# Designing a minibinder against CEBPZOS

A largely hydrophobic helix is an awkward thing to bind: it offers little in the way of a pocket, and one greasy contact looks much like another. The site on Protein CEBPZOS, from Laurasiatheria, was of this kind, with a glutamate amid its nonpolar side chains and basic residues toward one end. The starting binder was a 68-residue protein with three helices.

Target sequence: MQNYWEVARTSAPRDPLAKKIFKGVLVAELMGIFGAYFLFNKMNTSHDFRHTMSKKFPFILEVYYKSIEHSGMYGIREQDQEKWLSSKN

Starting binder: PPPFYALYAFLKGDLKAAIEALKFEENVVKEAIKEEDDDDDKKDDKIILKAIEIAIKLLEKKLKEQEN

Predicted starting complex, target first:
């Protein structure tokens, strides 16, 4: 059974719509990767930025913590929580 | 690989899978450039190809840092 992505790739020159969709998806994916890469780098290097993210976009910060924990970097979530709870008081 | 799989793999923290998916997409774009007749389409695809190469380099660097 052929891969639908591979079929779309091979038919792109003969189908202007398939070509447009393929390029659009690829561009959107690349923008997503670059955006996430730089956002995660900022979260890696700035505790203040992570604090702002915990207030405005907590779901994104959760994805960041799960990603770094997948790579073996433990303790940052707990350290942040301790610091933020202390400051609230 | 399905659409957006490279982004999904990156967000999961699976850099190896993300890099492999991007390399697959890089080859797709390279082959598309060979089959294109329109100079404007070639220019657009070369820009996309460059963006893919940059993304691969960034993720490979990050993966190397994890392994060290």

All structures were modeled, and the effects on binding are estimates that no experiment has tested. Each step applied several mutations together to the best binder so far, called the reference, so individual causes could only be inferred.

## Helix 3 and the middle of the target helix

In step 1, E25S/I54P/A55Y gave a weaker predicted binder than the starting design. Tyr55 reached the target's Leu30 and Ile33 and hydrogen-bonded to the Leu30 backbone, but Pro54 gave up the contact with target Phe34. Proline lacks a backbone NH and may have disturbed helix 3, outweighing the removal of Glu25's charge from beside target Glu29.

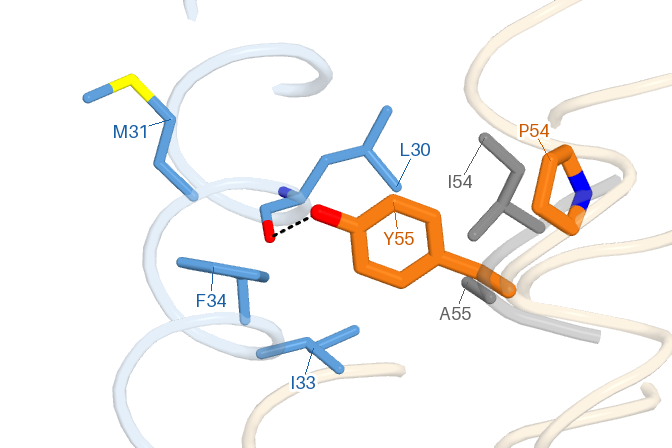
A55Y and I54P near target Leu30, Ile33 and Phe34, with old side chains gray, new ones orange and target residues blue. Only one of the repeated predictions is pictured each time, with dashes for its possible hydrogen bonds; the text follows the consensus of the predictions, so the two can differ.

Step 2, E31P/A55F/L58Y, rendered the binder less potent in the model. Phe55 added a contact with target Ile33, while Tyr58 hydrogen-bonded to target Tyr37 but left Phe34. Binder Phe10 also lost target Phe40. Either the bulkier rings or a proline in helix 2 could have upset the packing.

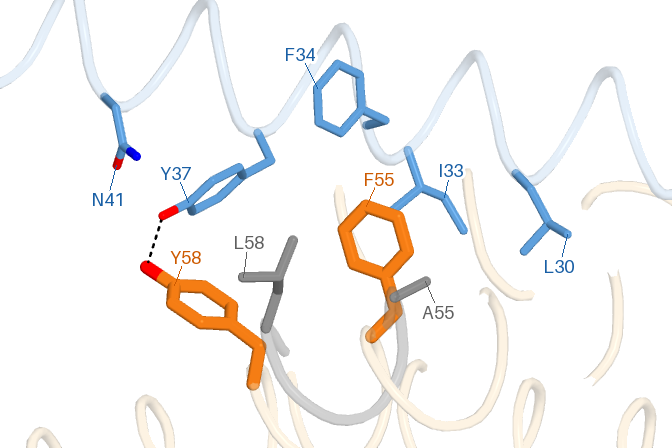
A55F and L58Y beside target Ile33, Phe34 and Tyr37.

The predicted binding of the step 3 variant, E25K/D41S/L59V, paralleled the reference, and it was not kept. Lys25 turned a likely repulsion into a salt bridge with target Glu29, whereas Ser41 gave up salt bridges to target Lys19 and Lys23. These effects may have cancelled. Val59, like the leucine before it, only grazed the target.

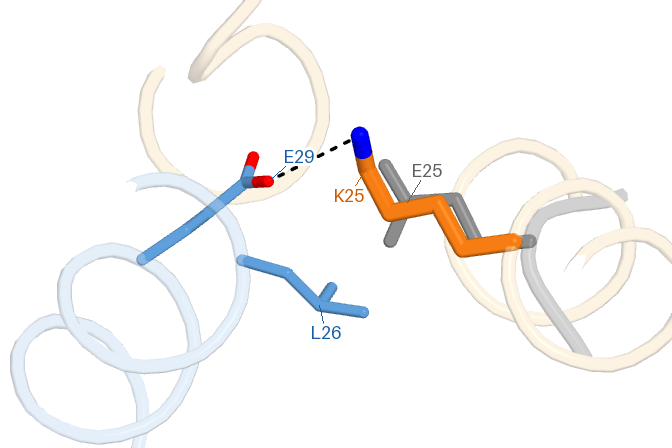
E25K with target Leu26 and Glu29.

## The binder's N-terminal end

With L7D/F10S/I48L introduced in step 4, computed affinity fell sharply, and the complex could not be modeled reliably. Leu7 had lain against target Gly32 and Ile33, and Phe10 against Ala36, Tyr37 and Phe40. A carboxylate and a small hydroxyl were probably poor replacements on this greasy surface. I48L, over target Leu26 and Val27, was chemically milder.

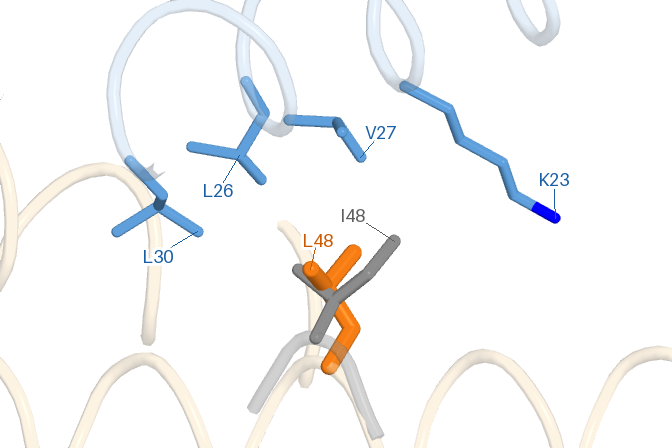
I48L near target Leu26 and Val27, with the variant superimposed on the reference pose.

Step 5, F4L/L11F/L58K, produced a weaker predicted binder. Phe11 retained target Phe40 and added Ala36 and a backbone hydrogen bond to Ser67. However, Leu4 no longer covered target Val25 and Ala28, and Lys58 lost target Phe34. The nonpolar contact surrendered at these two sites plausibly exceeded the gain.

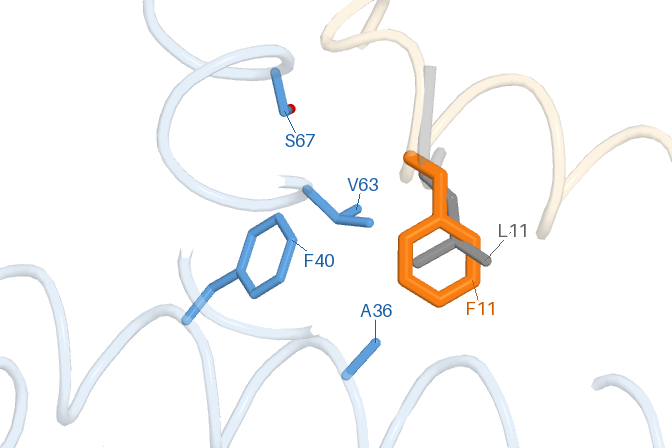
L11F among target Ala36, Phe40, Val63 and Ser67.

## Around target Phe22, Lys23 and Leu26

In step 6, L22I/F24Y/D45Y made the binder more potent by prediction, and the variant became the reference. Tyr45 replaced a salt bridge to target Lys23 with packing against that lysine and Phe22, while binder Asp44 took over the charge pairing. Gaining an aromatic contact while keeping the lysine paired was the likeliest benefit. Ile22 stayed on target Ile33, and Tyr24 lost target Trp5 without finding a stable partner.

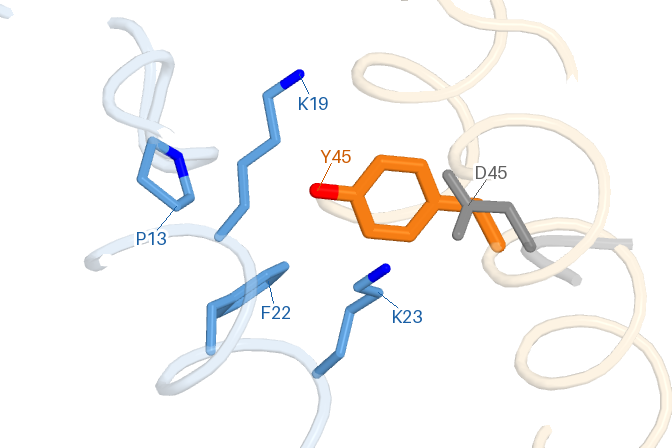
D45Y beside target Lys19, Phe22 and Lys23.

The step 7 variant, L7A/E36D/I48L, was predicted to underperform this reference. Ala7 kept the backbone hydrogen bond to target Glu29 but no longer reached Gly32 and Ile33, and Leu48 lost target Val27. Asp36 preserved the salt bridge to target Lys19, so thinner hydrophobic packing seemed the more likely cause.

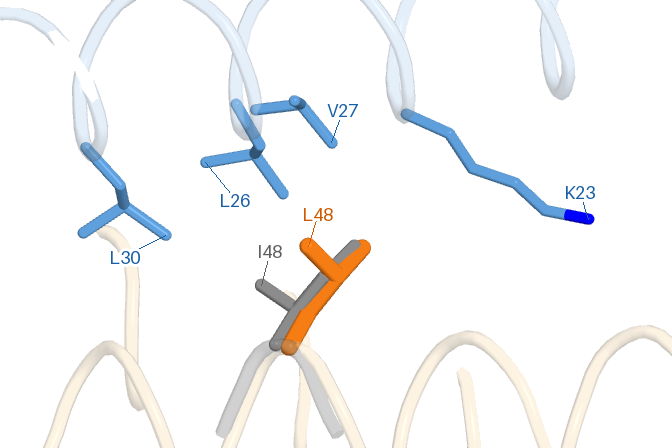
I48L against target Lys23, Leu26 and Val27.

When step 8 brought in D14Y/E25Y/V28N, modeled affinity fell. Tyr14 settled against target His70, and Tyr25 hydrogen-bonded to target Glu29, but Asn28 barely reached the target Phe22 that valine had covered. A polar amide probably suited that aromatic face poorly, and the new tyrosine contacts did not rescue the variant.

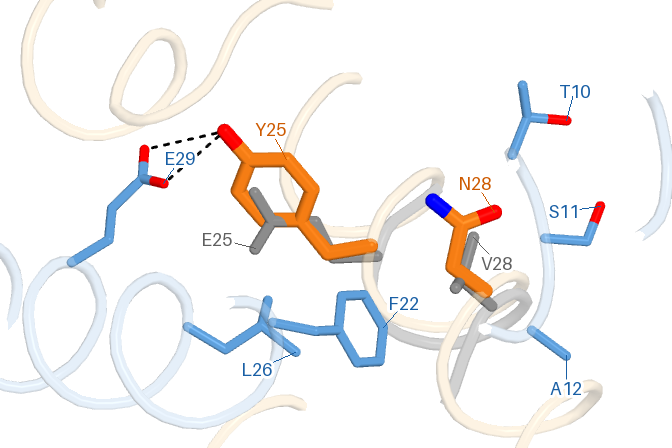
E25Y and V28N near target Phe22, Leu26 and Glu29.

## Helix 1 and target Phe40

Step 9, F4Q/L11K/A55V, yielded a far weaker predicted binder, with no trustworthy bound arrangement. Gln4 and Lys11 put polar groups where the reference had covered target Val25, Ala28, Phe40 and Val63, probably undermining both ends of helix 1. The branched Val55 may also have fitted badly beside target Phe34.

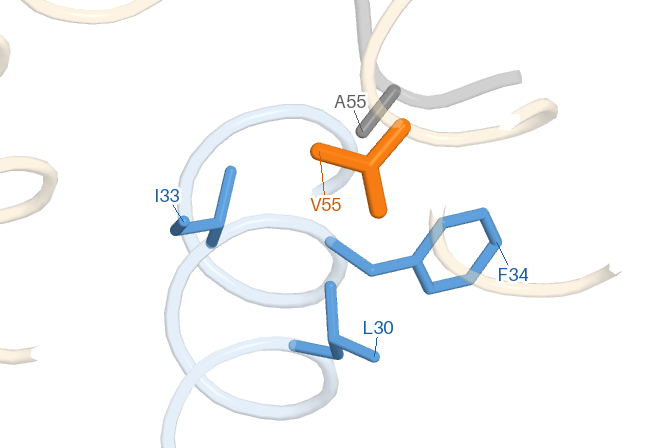
A55V near target Leu30, Ile33 and Phe34.

L11K/D14Q/Y24I, in step 10, left the binder much less potent in the model. The binder shifted, none of the new side chains held a contact, and its Phe4 came away from target Val25, Ala28 and Glu29. Asp14 and Tyr24 had contributed little contact, so suspicion fell on L11K, shared with step 9, which put a charge where leucine had met target Phe40 and Val63.

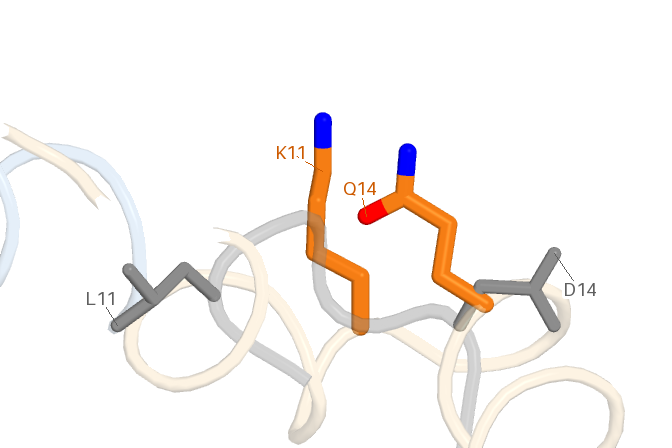
L11K and D14Q, with the reference binder superimposed on the variant's pose and no target residue near enough to draw.

In step 11, the F10M/K12L/V29L variant underperformed the reference in predicted binding. Met10 kept target Ala36 and Tyr37 and added Ile33, but lost Phe40, suggesting that a flexible chain could not stand in for the ring. Binder Tyr5 also lost its backbone hydrogen bond to target Glu29. Leu29 gained target Phe22, while Leu12 remained peripheral.

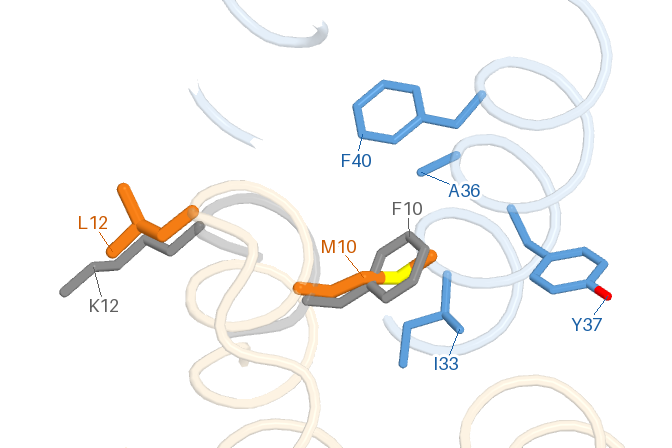
F10M and K12L, with target Ile33, Ala36, Tyr37 and Phe40.

## The target's Arg9 loop and Tyr37

With E25N/E31D/L59F introduced in step 12, predicted affinity rose, and this variant became the reference. Asn25 stayed on target Leu26 without placing a negative charge near Glu29. Asp31 formed a salt bridge to target Arg9, and Phe59 packed against target Ile33 and Tyr37, where leucine had made only glancing contact. Any of the three could have helped. In this model, binder Tyr24 also lay against target Arg9 and hydrogen-bonded to Thr10.

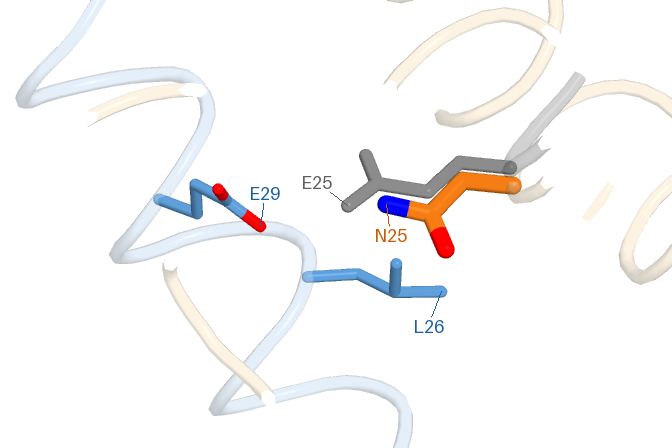
E25N beside target Leu26 and Glu29.

Step 13, F10V/N27V/I52E, gave a weaker binder by prediction. Val10 touched target Ile33 in place of Ala36, Tyr37 and Phe40, again pointing to a need for the large ring. Val27 lost target Arg9, and Glu52 kept target Leu30 but brought a charge to a nonpolar contact.

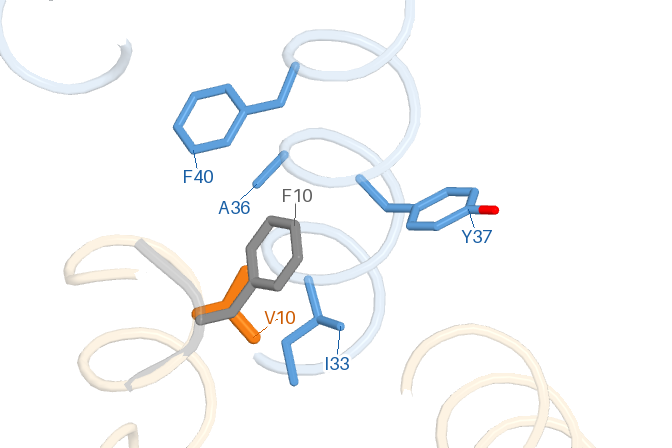
F10V with target Ile33, Ala36, Tyr37 and Phe40.

K12Q/Y24F/F59L, in step 14, made the binder less potent in the calculation. Without the hydroxyl, Phe24 lost the hydrogen bonds to target Thr10, along with the packing on Arg9. Leu59 reached target Tyr37 but not Ile33. Gln12 was as marginal as the lysine, so the other two mutations were the likelier causes.

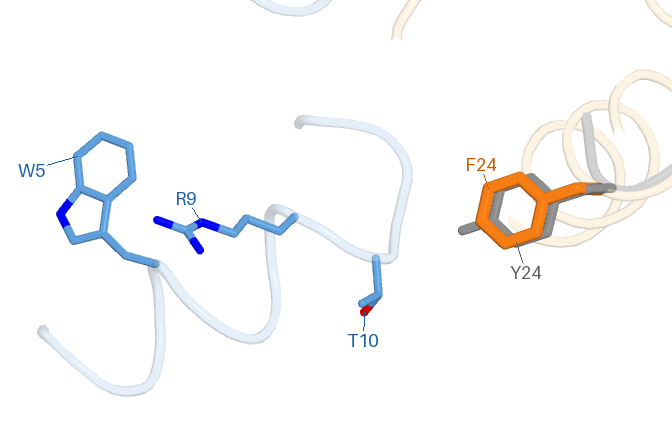
Y24F near target Trp5, Arg9 and Thr10.

The modeled binding of L58I/F59L/K62R, in step 15, fell short of the reference. Ile58 retained target Phe34 and Tyr37, and Arg62 retained both the Tyr37 contact and the hydrogen bond to target Asn41. Leu59, however, merely brushed target Ile33. With the other contacts conserved, this strengthened the case for phenylalanine at binder position 59.

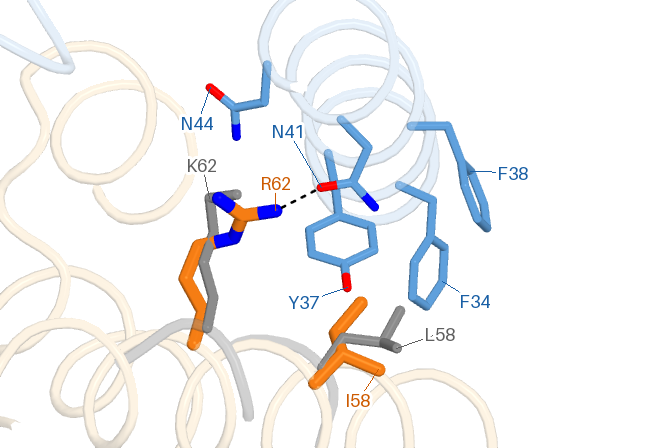
K62R and L58I along target Phe34, Tyr37 and Asn41.

After Y24F/D31E/Y45L in step 16, computed affinity dropped. Phe24 exchanged target Arg9 and Thr10 for Tyr4 and Val7, and Leu45 held target Lys23 but lost Phe22. Glu31 carried the same charge as aspartate yet made no salt bridge to target Arg9, suggesting that side-chain length mattered there.

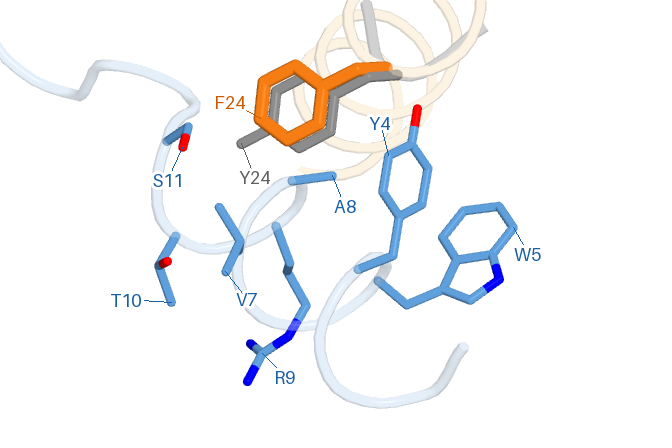
Y24F with target Tyr4, Val7, Arg9 and Thr10.

Step 17, K12H/I22L/V28E, gave a weaker predicted binder. His12 and Leu22 stayed at the fringe of the interface, whereas Glu28 lost valine's packing on target Ala12 and Phe22. Binder Tyr24 also lost its hydrogen bond to the target Thr10 backbone. As in step 8, a polar residue seemed ill suited to position 28.

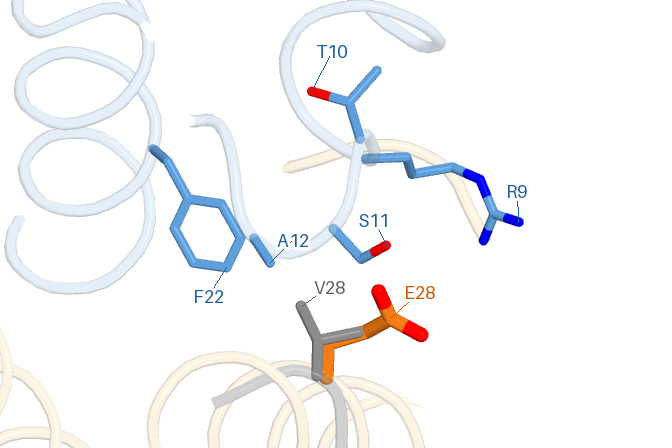
V28E near target Thr10, Ala12 and Phe22.

In step 18, K12R/D31E/F59H rendered the binder far less potent by prediction. Glu31 again missed target Arg9, and the smaller, more polar His59 kept target Tyr37 but lost Ile33. Binder Tyr24 and Val28 also loosened their hold on the target loop, while Arg12 remained marginal. The contacts did not fully explain the size of the drop.

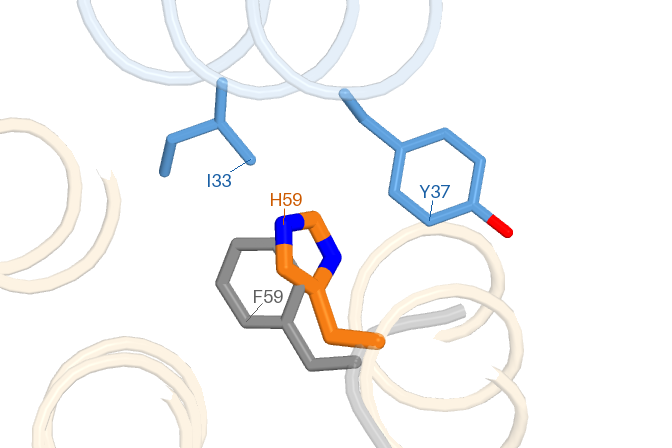
F59H beside target Ile33 and Tyr37.

## Over target Gly32 and Ile33

In step 19, the L7I/I22T/A55S variant was predicted to bind on a par with the reference, and it was not adopted. Ile7 reproduced leucine's contacts with target Glu29, Gly32 and Ile33, Ser55 still fitted against target Phe34, and Thr22 gave up only faint contacts. Binder Phe59 lost target Tyr37 at no apparent net cost, hinting that its Ile33 contact mattered more.

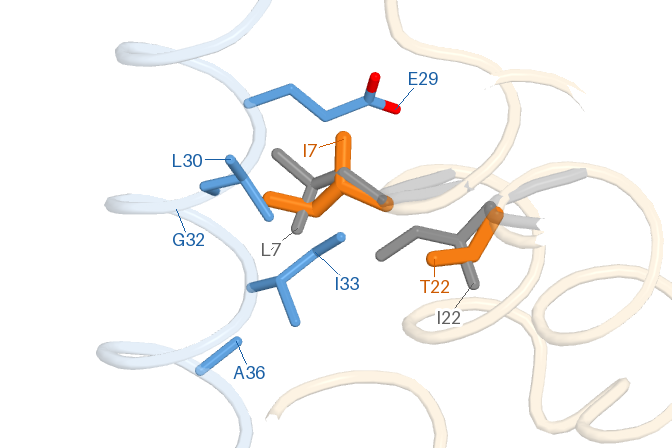
L7I and I22T near target Glu29, Leu30, Gly32 and Ile33.

## What the target wants from a binder

The best design came from step 12 and carried L22I/F24Y/E25N/E31D/D45Y/L59F. Its interface was modeled with confidence, and its predicted binding was far better than that of the starting design.

Final binder: PPPFYALYAFLKGDLKAAIEAIKYNENVVKDAIKEEDDDDDKKDYKIILKAIEIAIKLFEKKLKEQEN

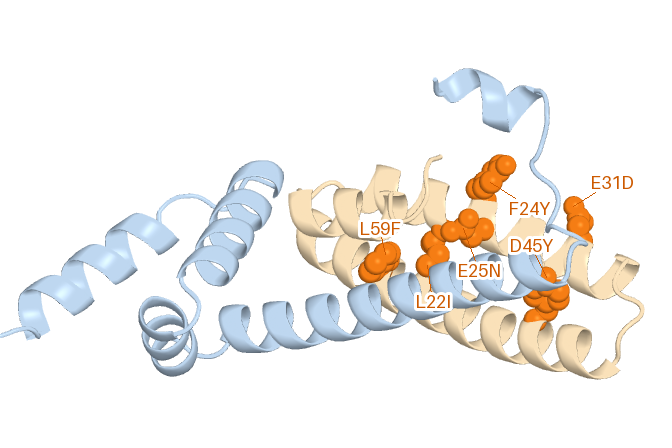
The final complex, with the target pale blue, the binder pale orange and side chains that differ from the start as orange spheres.

The predictions favored broad nonpolar cover of the target helix. At the binder's N-terminal end, that meant Phe4 over target Val25 and Ala28, leucine or isoleucine at position 7 over Gly32 and Ile33, and Phe10 and Leu11 around Phe40. Backbone hydrogen bonds from this segment engaged target Glu29. On binder helix 3, the favored side chains were Tyr45 against target Phe22 and Lys23, aliphatic residues at 48, 52, 54 and 58, a small residue at 55, and Phe59 against target Ile33. Binder Val28 covered target Ala12 and Phe22.

At the edges, the models favored specific polar partners: the binder's Tyr24 hydroxyl for target Thr10, its short Asp31 for Arg9, and acidic residues facing Lys19 and Lys23. Neutral Asn25 avoided a like charge beside target Glu29.

The changes to avoid, by these predictions, were charged or strongly polar residues at binder positions 4, 7, 10, 11 and 28, loss of the phenylalanine at 10 or 59, bulk at 55, and proline within helices. Because mutations always came in groups, these preferences were inferred from patterns across the steps.